Q: What is the starting design, and how does it sit on its target?

The target, bacterioferritin: MELIAAKKDKIFQALNAILEHEMAGVVRYTHYSLMIIGHGRIPIVSWMRAQAQESLTHATQAGEMITHFGEHPSLKIAPLTETHKHNIDEILTESLEHEHGALKLYRELLALAEEAKSIILEEYARGLIVEEETHIGEVEKMLKRPF

The starting minibinder: SFEEERQEAIKTTEGYLEWARREYKYYTEEVPDPNDPDTQADIEDLEFLIKALEDKLEFVKSQ

Predicted structure:
Amino acid sequence: MELIAAKKDKIFQALNAILEHEMAGVVRYTHYSLMIIGHGRIPIVSWMRAQAQESLTHATQAGEMITHFGEHPSLKIAPLTETHKHNIDEILTESLEHEHGALKLYRELLALAEEAKSIILEEYARGLIVEEETHIGEVEKMLKRPF
Amino acid sequence: SFEEERQEAIKTTEGYLEWARREYKYYTEEVPDPNDPDTQADIEDLEFLIKALEDKLEFVKSQ
Repeated sequence: MELIAAKKDKIFQALNAILEHEMAGVVRYTHYSLMIIGHGRIPIVSWMRAQAQESLTHATQAGEMITHFGEHPSLKIAPLTETHKHNIDEILTESLEHEHGALKLYRELLALAEEAKSIILEEYARGLIVEEETHIGEVEKMLKRPF
Repeated sequence: SFEEERQEAIKTTEGYLEWARREYKYYTEEVPDPNDPDTQADIEDLEFLIKALEDKLEFVKSQ
């Protein structure tokens, strides 16, 4: 009984960390879309806008998952450090770090979901991992392309 | 405490909202050609962010 309760706590900590990280993503990617200047920006800005929208969707899904289990969603937004970068490669590098941070959180959720034998959390986490690995690959390709 | 966390969440969300509203004012009222398609796309992005932050703030305050 107590081990099961402790695992429930870790699951909600993982879901809330995702919620907080994704809310920070909404702000981060909107900020990046405004900061990118110069010719060649349009495809990268379009990608950044899509990420902001997806981050809000993912935050909402995390919050719905938390309330599905009868728990209270976090009030927080994960911290952001303003770096004032305008160089596309530097902004993409920071984006990659953010995306890797998200992937780590999703993998932690999946491990907990598998141990708890929660099919809804397993499917949720697996879907997020696939999306996140796809985004990481996109950013890595952008970093390798000459502008 | 919960109330301290709630007040910090309000402060953080209001800070981002103030920034987003300041940017929105610039792109709608201060740029030379607000009807430029790139400017309109930036306005739409800011409208999206402002709504998201307003919803977050309303949620935090209701707690």

A: The structures and outcomes described here are all computed predictions, with nothing measured in an experiment. The binder lays two helices against the target. Its Y16, W19, F48 and L49 cover a largely nonpolar surface that includes target V27, L34 and L56. Both ends of the binder gather around target L75, while its D38, D42 and D45 pair with target R41 or R49.

Q: What does the first trial, the binder swap D45A, do?

A: Its predicted effect is positive, and it becomes the working design. On the second helix, D45 forms a salt bridge with target R49. Alanine gives that up but still rests against the arginine, which suggests this spot does not need a charge.

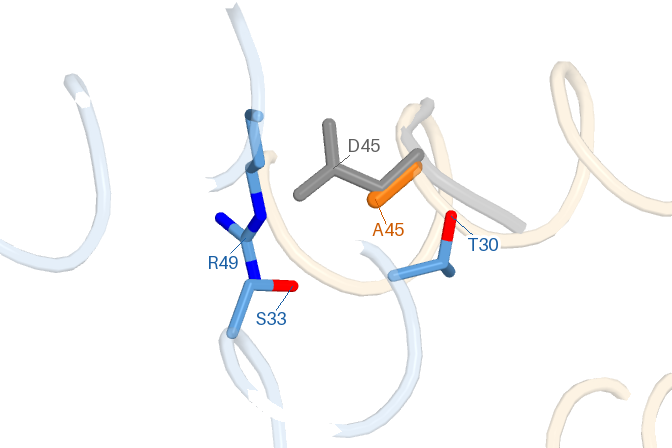
D45A beside target T30, S33 and R49, with the old side chain gray, the new one orange and target residues blue. Each close-up shows one of several predicted models, with close polar atoms joined by dashes; the discussion ignores those that don't recur across predictions.

Q: What about A41E, a helical turn away?

A: The predicted effect is neutral, so A41 stays. Alanine only grazes target R49, whereas glutamate forms a salt bridge with it. Competition from water may leave such a pair with little net value.

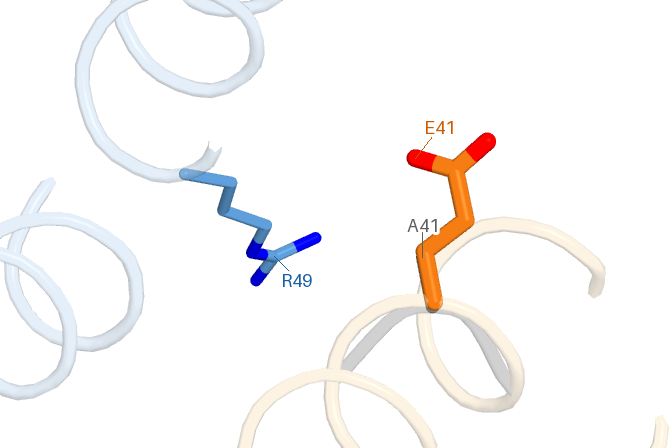
A41E with target R49.

Q: And T13L, on the first helix?

A: The prediction is essentially unchanged, and the swap is dropped. Leucine settles against target I77, which threonine only brushes, but binder K56 loses its hydrogen bond to the backbone of target L75.

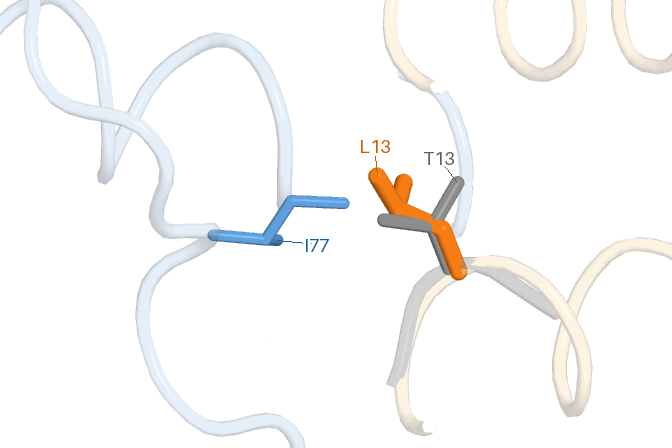
T13L with target I77.

Q: How does T13V fare?

A: Here the predicted effect is positive, and V13 joins the working design. Like threonine, valine only brushes target I77, and binder K56 again loses its bond to target L75, so the contacts do not explain the gain. Replacing a hydroxyl with a methyl at similar size may suit the nonpolar surroundings.

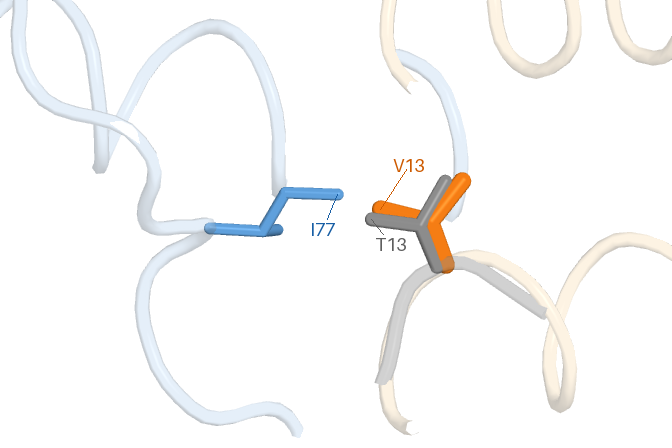
T13V with target I77.

Q: What happens with L53R, on the second helix?

A: The predicted effect is strongly negative. Leucine lies just within reach of target V27 and I77. With arginine, the binder cannot be placed reliably, so its contacts are unknown. A long, charged side chain plausibly fits poorly in this greasy area.

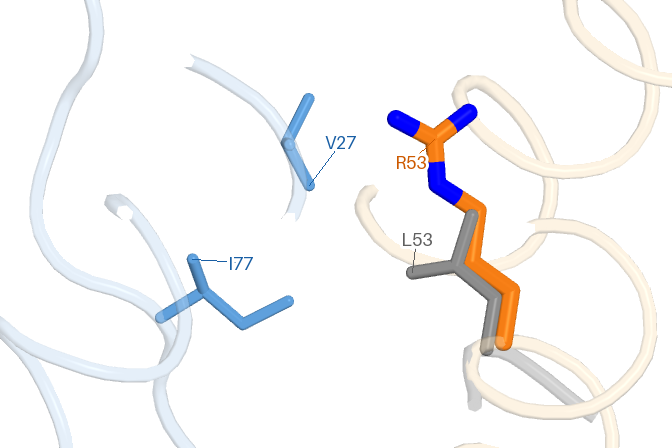
L53R laid onto the earlier design's pose, with target V27 and I77.

Q: What does D38E do?

A: It is neutral in the prediction, so D38 remains. In the working design, this second-helix aspartate only skims target R41 and I42. The longer glutamate makes a salt bridge to R41, but binder A41 loses a backbone hydrogen bond to target R49, perhaps offsetting it.

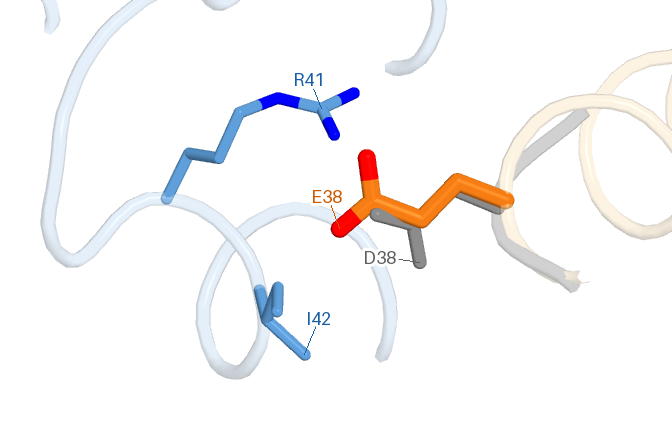
D38E with target R41 and I42.

Q: And K56V, farther along that helix?

A: This has a large negative predicted effect. Lysine lies against target M23 and L75 and hydrogen-bonds to the backbone of target S74. The valine variant has no dependable placement, though a short side chain with no donor could not supply that bond.

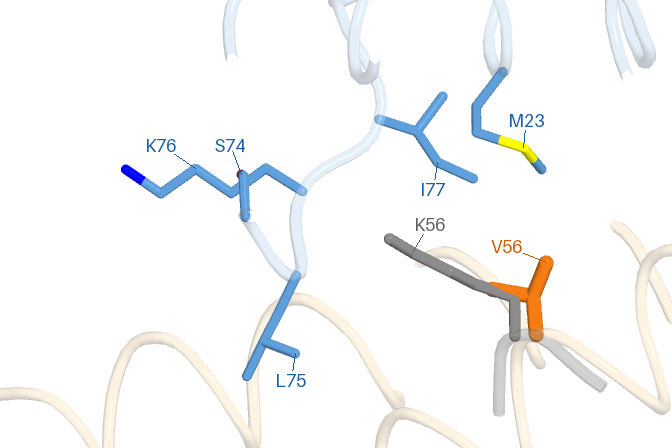
K56V with target M23, S74, L75, K76 and I77.

Q: What comes of E44Q?

A: There is no real predicted change, and E44 stays. Neither side chain at this second-helix position engages the target consistently, which may be why removing the charge matters little. Binder A41 loses its backbone bond to target R49 at no evident cost.

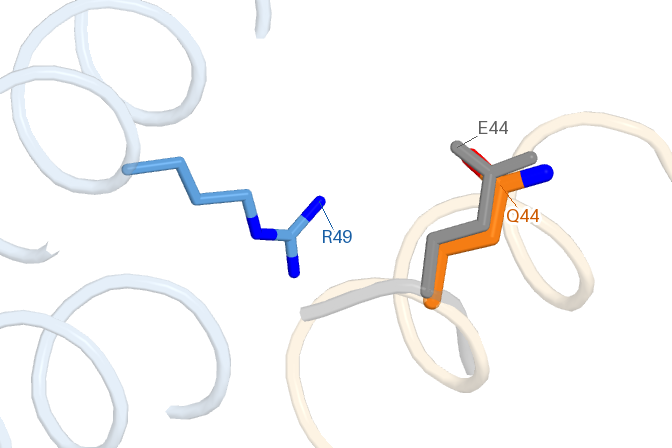
E44Q with target R49.

Q: How about Y16L, on the first helix?

A: The predicted effect is neutral, and tyrosine is retained. Its ring touches target V27, I77 and L80. Leucine keeps V27 and L80, apparently enough nonpolar contact to substitute.

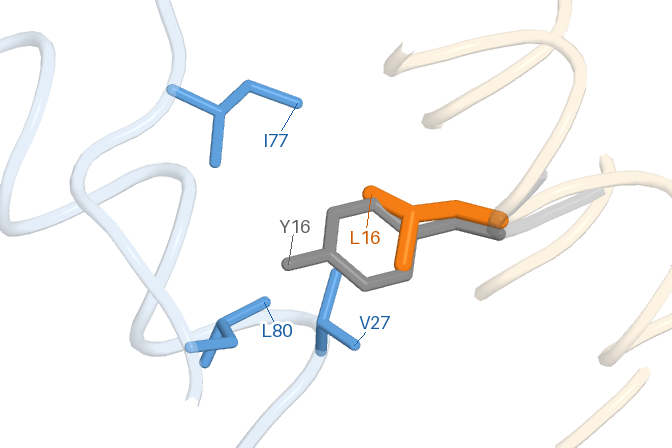
Y16L with target V27, I77 and L80.

Q: What does F48I do on the second helix?

A: Its predicted effect is sharply negative. Phenylalanine spans target V26, A52, Q53 and L56, while isoleucine reaches only Q53. Binder A41 also loses its backbone bond to target R49. Binder E23 now meets target L34 and binder D38 pairs with R49, but these seem unable to replace the broad ring.

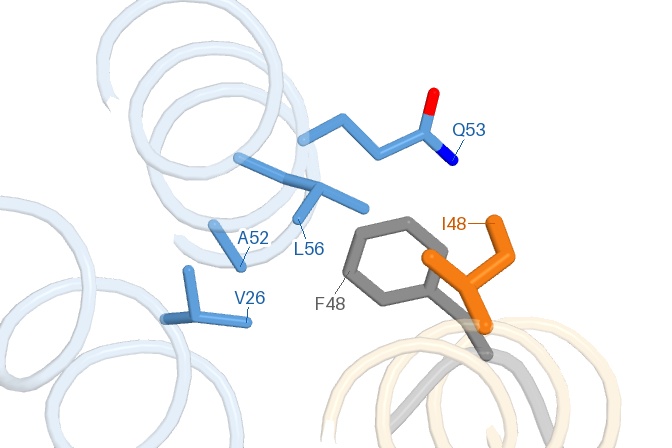
F48I with target V26, A52, Q53 and L56.

Q: And the K56N trial?

A: The predicted effect is strongly negative. Asparagine still touches target M23, but loses L75 and the backbone bond to S74. Although it can donate hydrogen bonds, it probably lacks lysine's reach to that target loop.

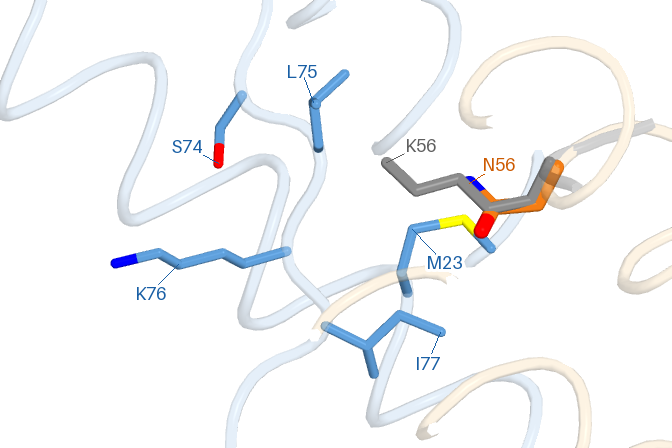
K56N with target M23, S74, L75, K76 and I77.

Q: What about F59A, near the end of the second helix?

A: A large negative effect is predicted. Phenylalanine rests on target P73 and L75, whereas alanine makes no lasting contact, presumably leaving that nonpolar part of the loop less covered.

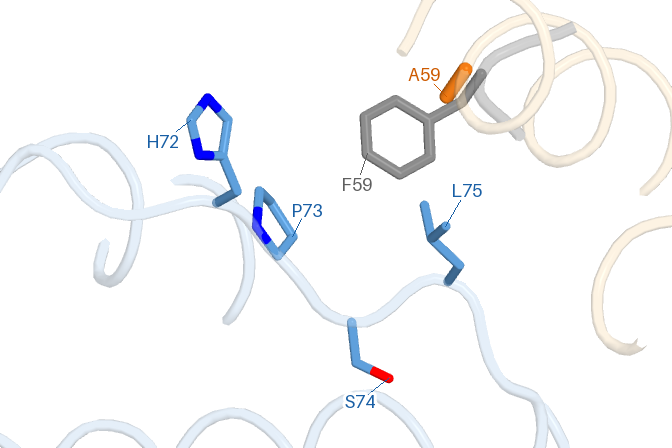
F59A with target H72, P73, S74 and L75.

Q: What does Y16R do, back on the first helix?

A: Its predicted effect is strongly negative, so the working design keeps tyrosine. Arginine holds on to target L80 but loses the ring's contacts with V27 and I77, and binder F48 leaves target V26. A charged side chain probably suits this nonpolar patch less well than tyrosine or leucine does.

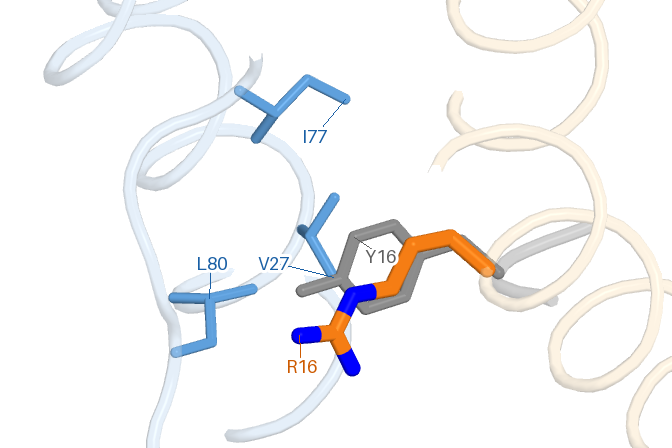
Y16R with target V27, I77 and L80.

Q: How does A41E fare now that the binder carries V13?

A: Its predicted effect is again neutral, and alanine stays. Both residues make a backbone hydrogen bond with target R49, so the acidic side chain appears to add little.

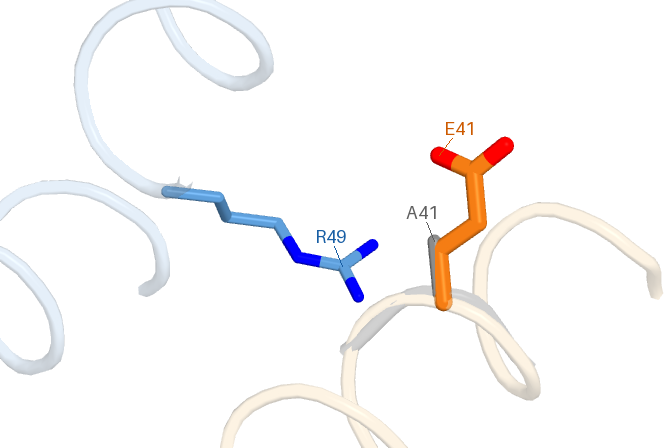
A41E with target R49.

Q: What follows from L53V?

A: The predicted effect is negative. Leucine's light touch on target V27 and I77 disappears with the shorter valine. Together with the L53R result, this suggests that both size and nonpolar character matter here, possibly also for the binder's own core.

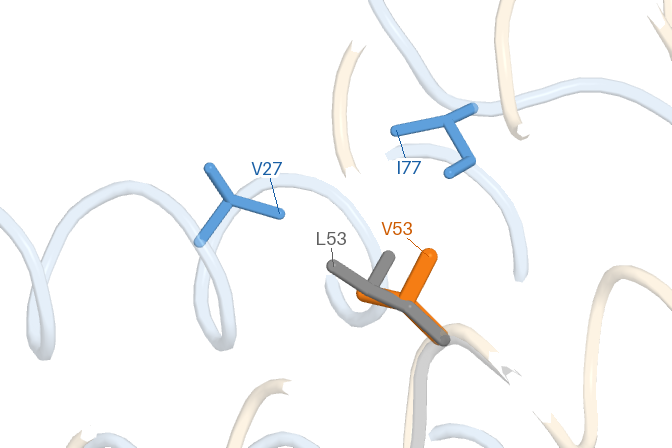
L53V with target V27 and I77.

Q: And A45I?

A: The effect is predicted to be positive, and I45 enters the working design. Alanine meets only target R49, while isoleucine also reaches T30 and Q53. Binder D38 gains a salt bridge to R49, though binder A41 loses its backbone bond there and binder K56 leaves target M23. A larger nonpolar side chain seems to fill this space better than alanine or aspartate.

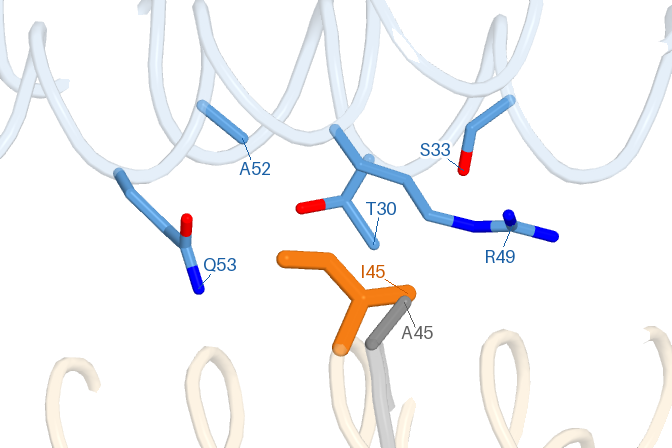
A45I with target T30, S33, R49, A52 and Q53.

Q: What does Y16L do with I45 in place?

A: It remains neutral in the prediction, so Y16 stays. Leucine now keeps only target V27, giving up I77 and L80, which hints that V27 is the contact that counts.

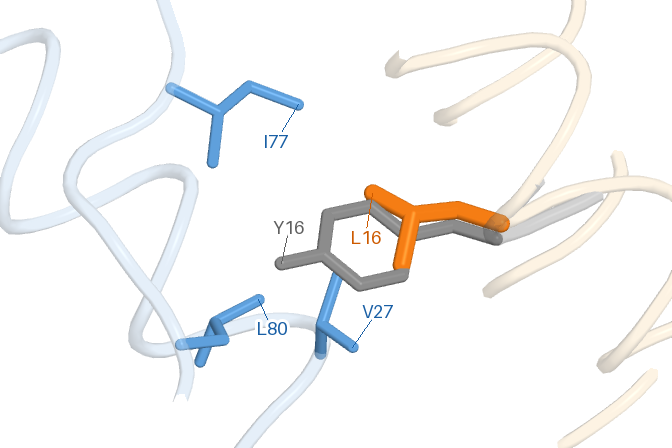
Y16L with target V27, I77 and L80.

Q: How about F59S?

A: The predicted effect is negative. Serine has no lasting contact where phenylalanine meets target P73 and L75. Like alanine, it is probably too small to reach the loop.

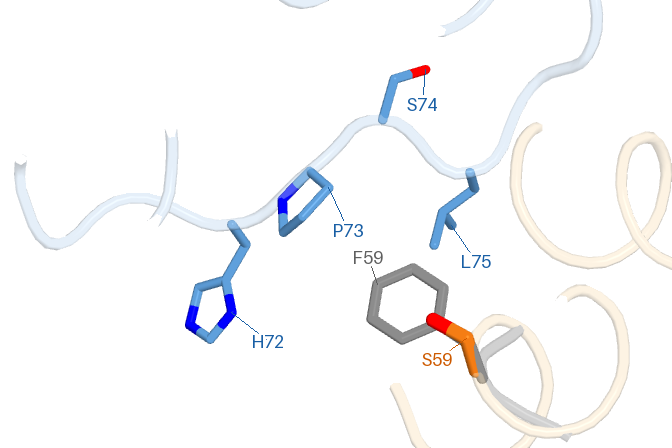
F59S with target H72, P73, S74 and L75.

Q: Which design comes out best overall?

A: It is T13V+D45I, which is predicted to be far better than the start and has a confidently modelled interface.

Its sequence: SFEEERQEAIKTVEGYLEWARREYKYYTEEVPDPNDPDTQADIEILEFLIKALEDKLEFVKSQ

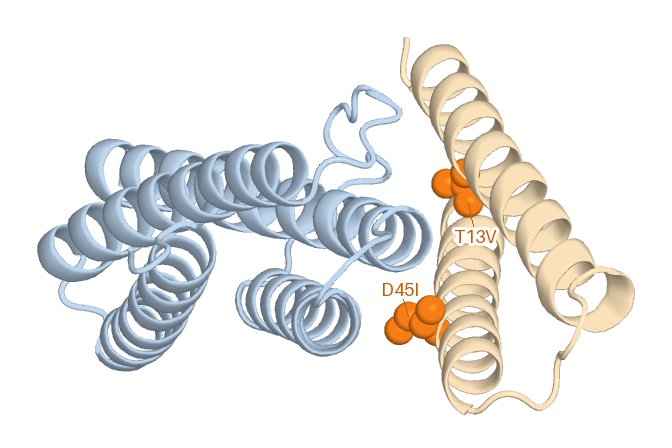
The final complex, with the target pale blue, the binder pale orange and the changed side chains V13 and I45 as orange spheres.

Q: What does this target want from a binder?

A: The predictions favor aromatic rings at binder 48 and 59, covering the target helices near V26 and L56 and the loop at P73 and L75. They favor lysine at binder 56 to reach the backbone of target S74, and well-fitted nonpolar side chains elsewhere: isoleucine at 45, valine at 13, leucine at 53, and tyrosine or leucine at 16. They disfavor arginine at 16 or 53 and smaller side chains at 48, 53, 56 or 59. Glutamates that add salt bridges to target R41 or R49 bring no predicted gain.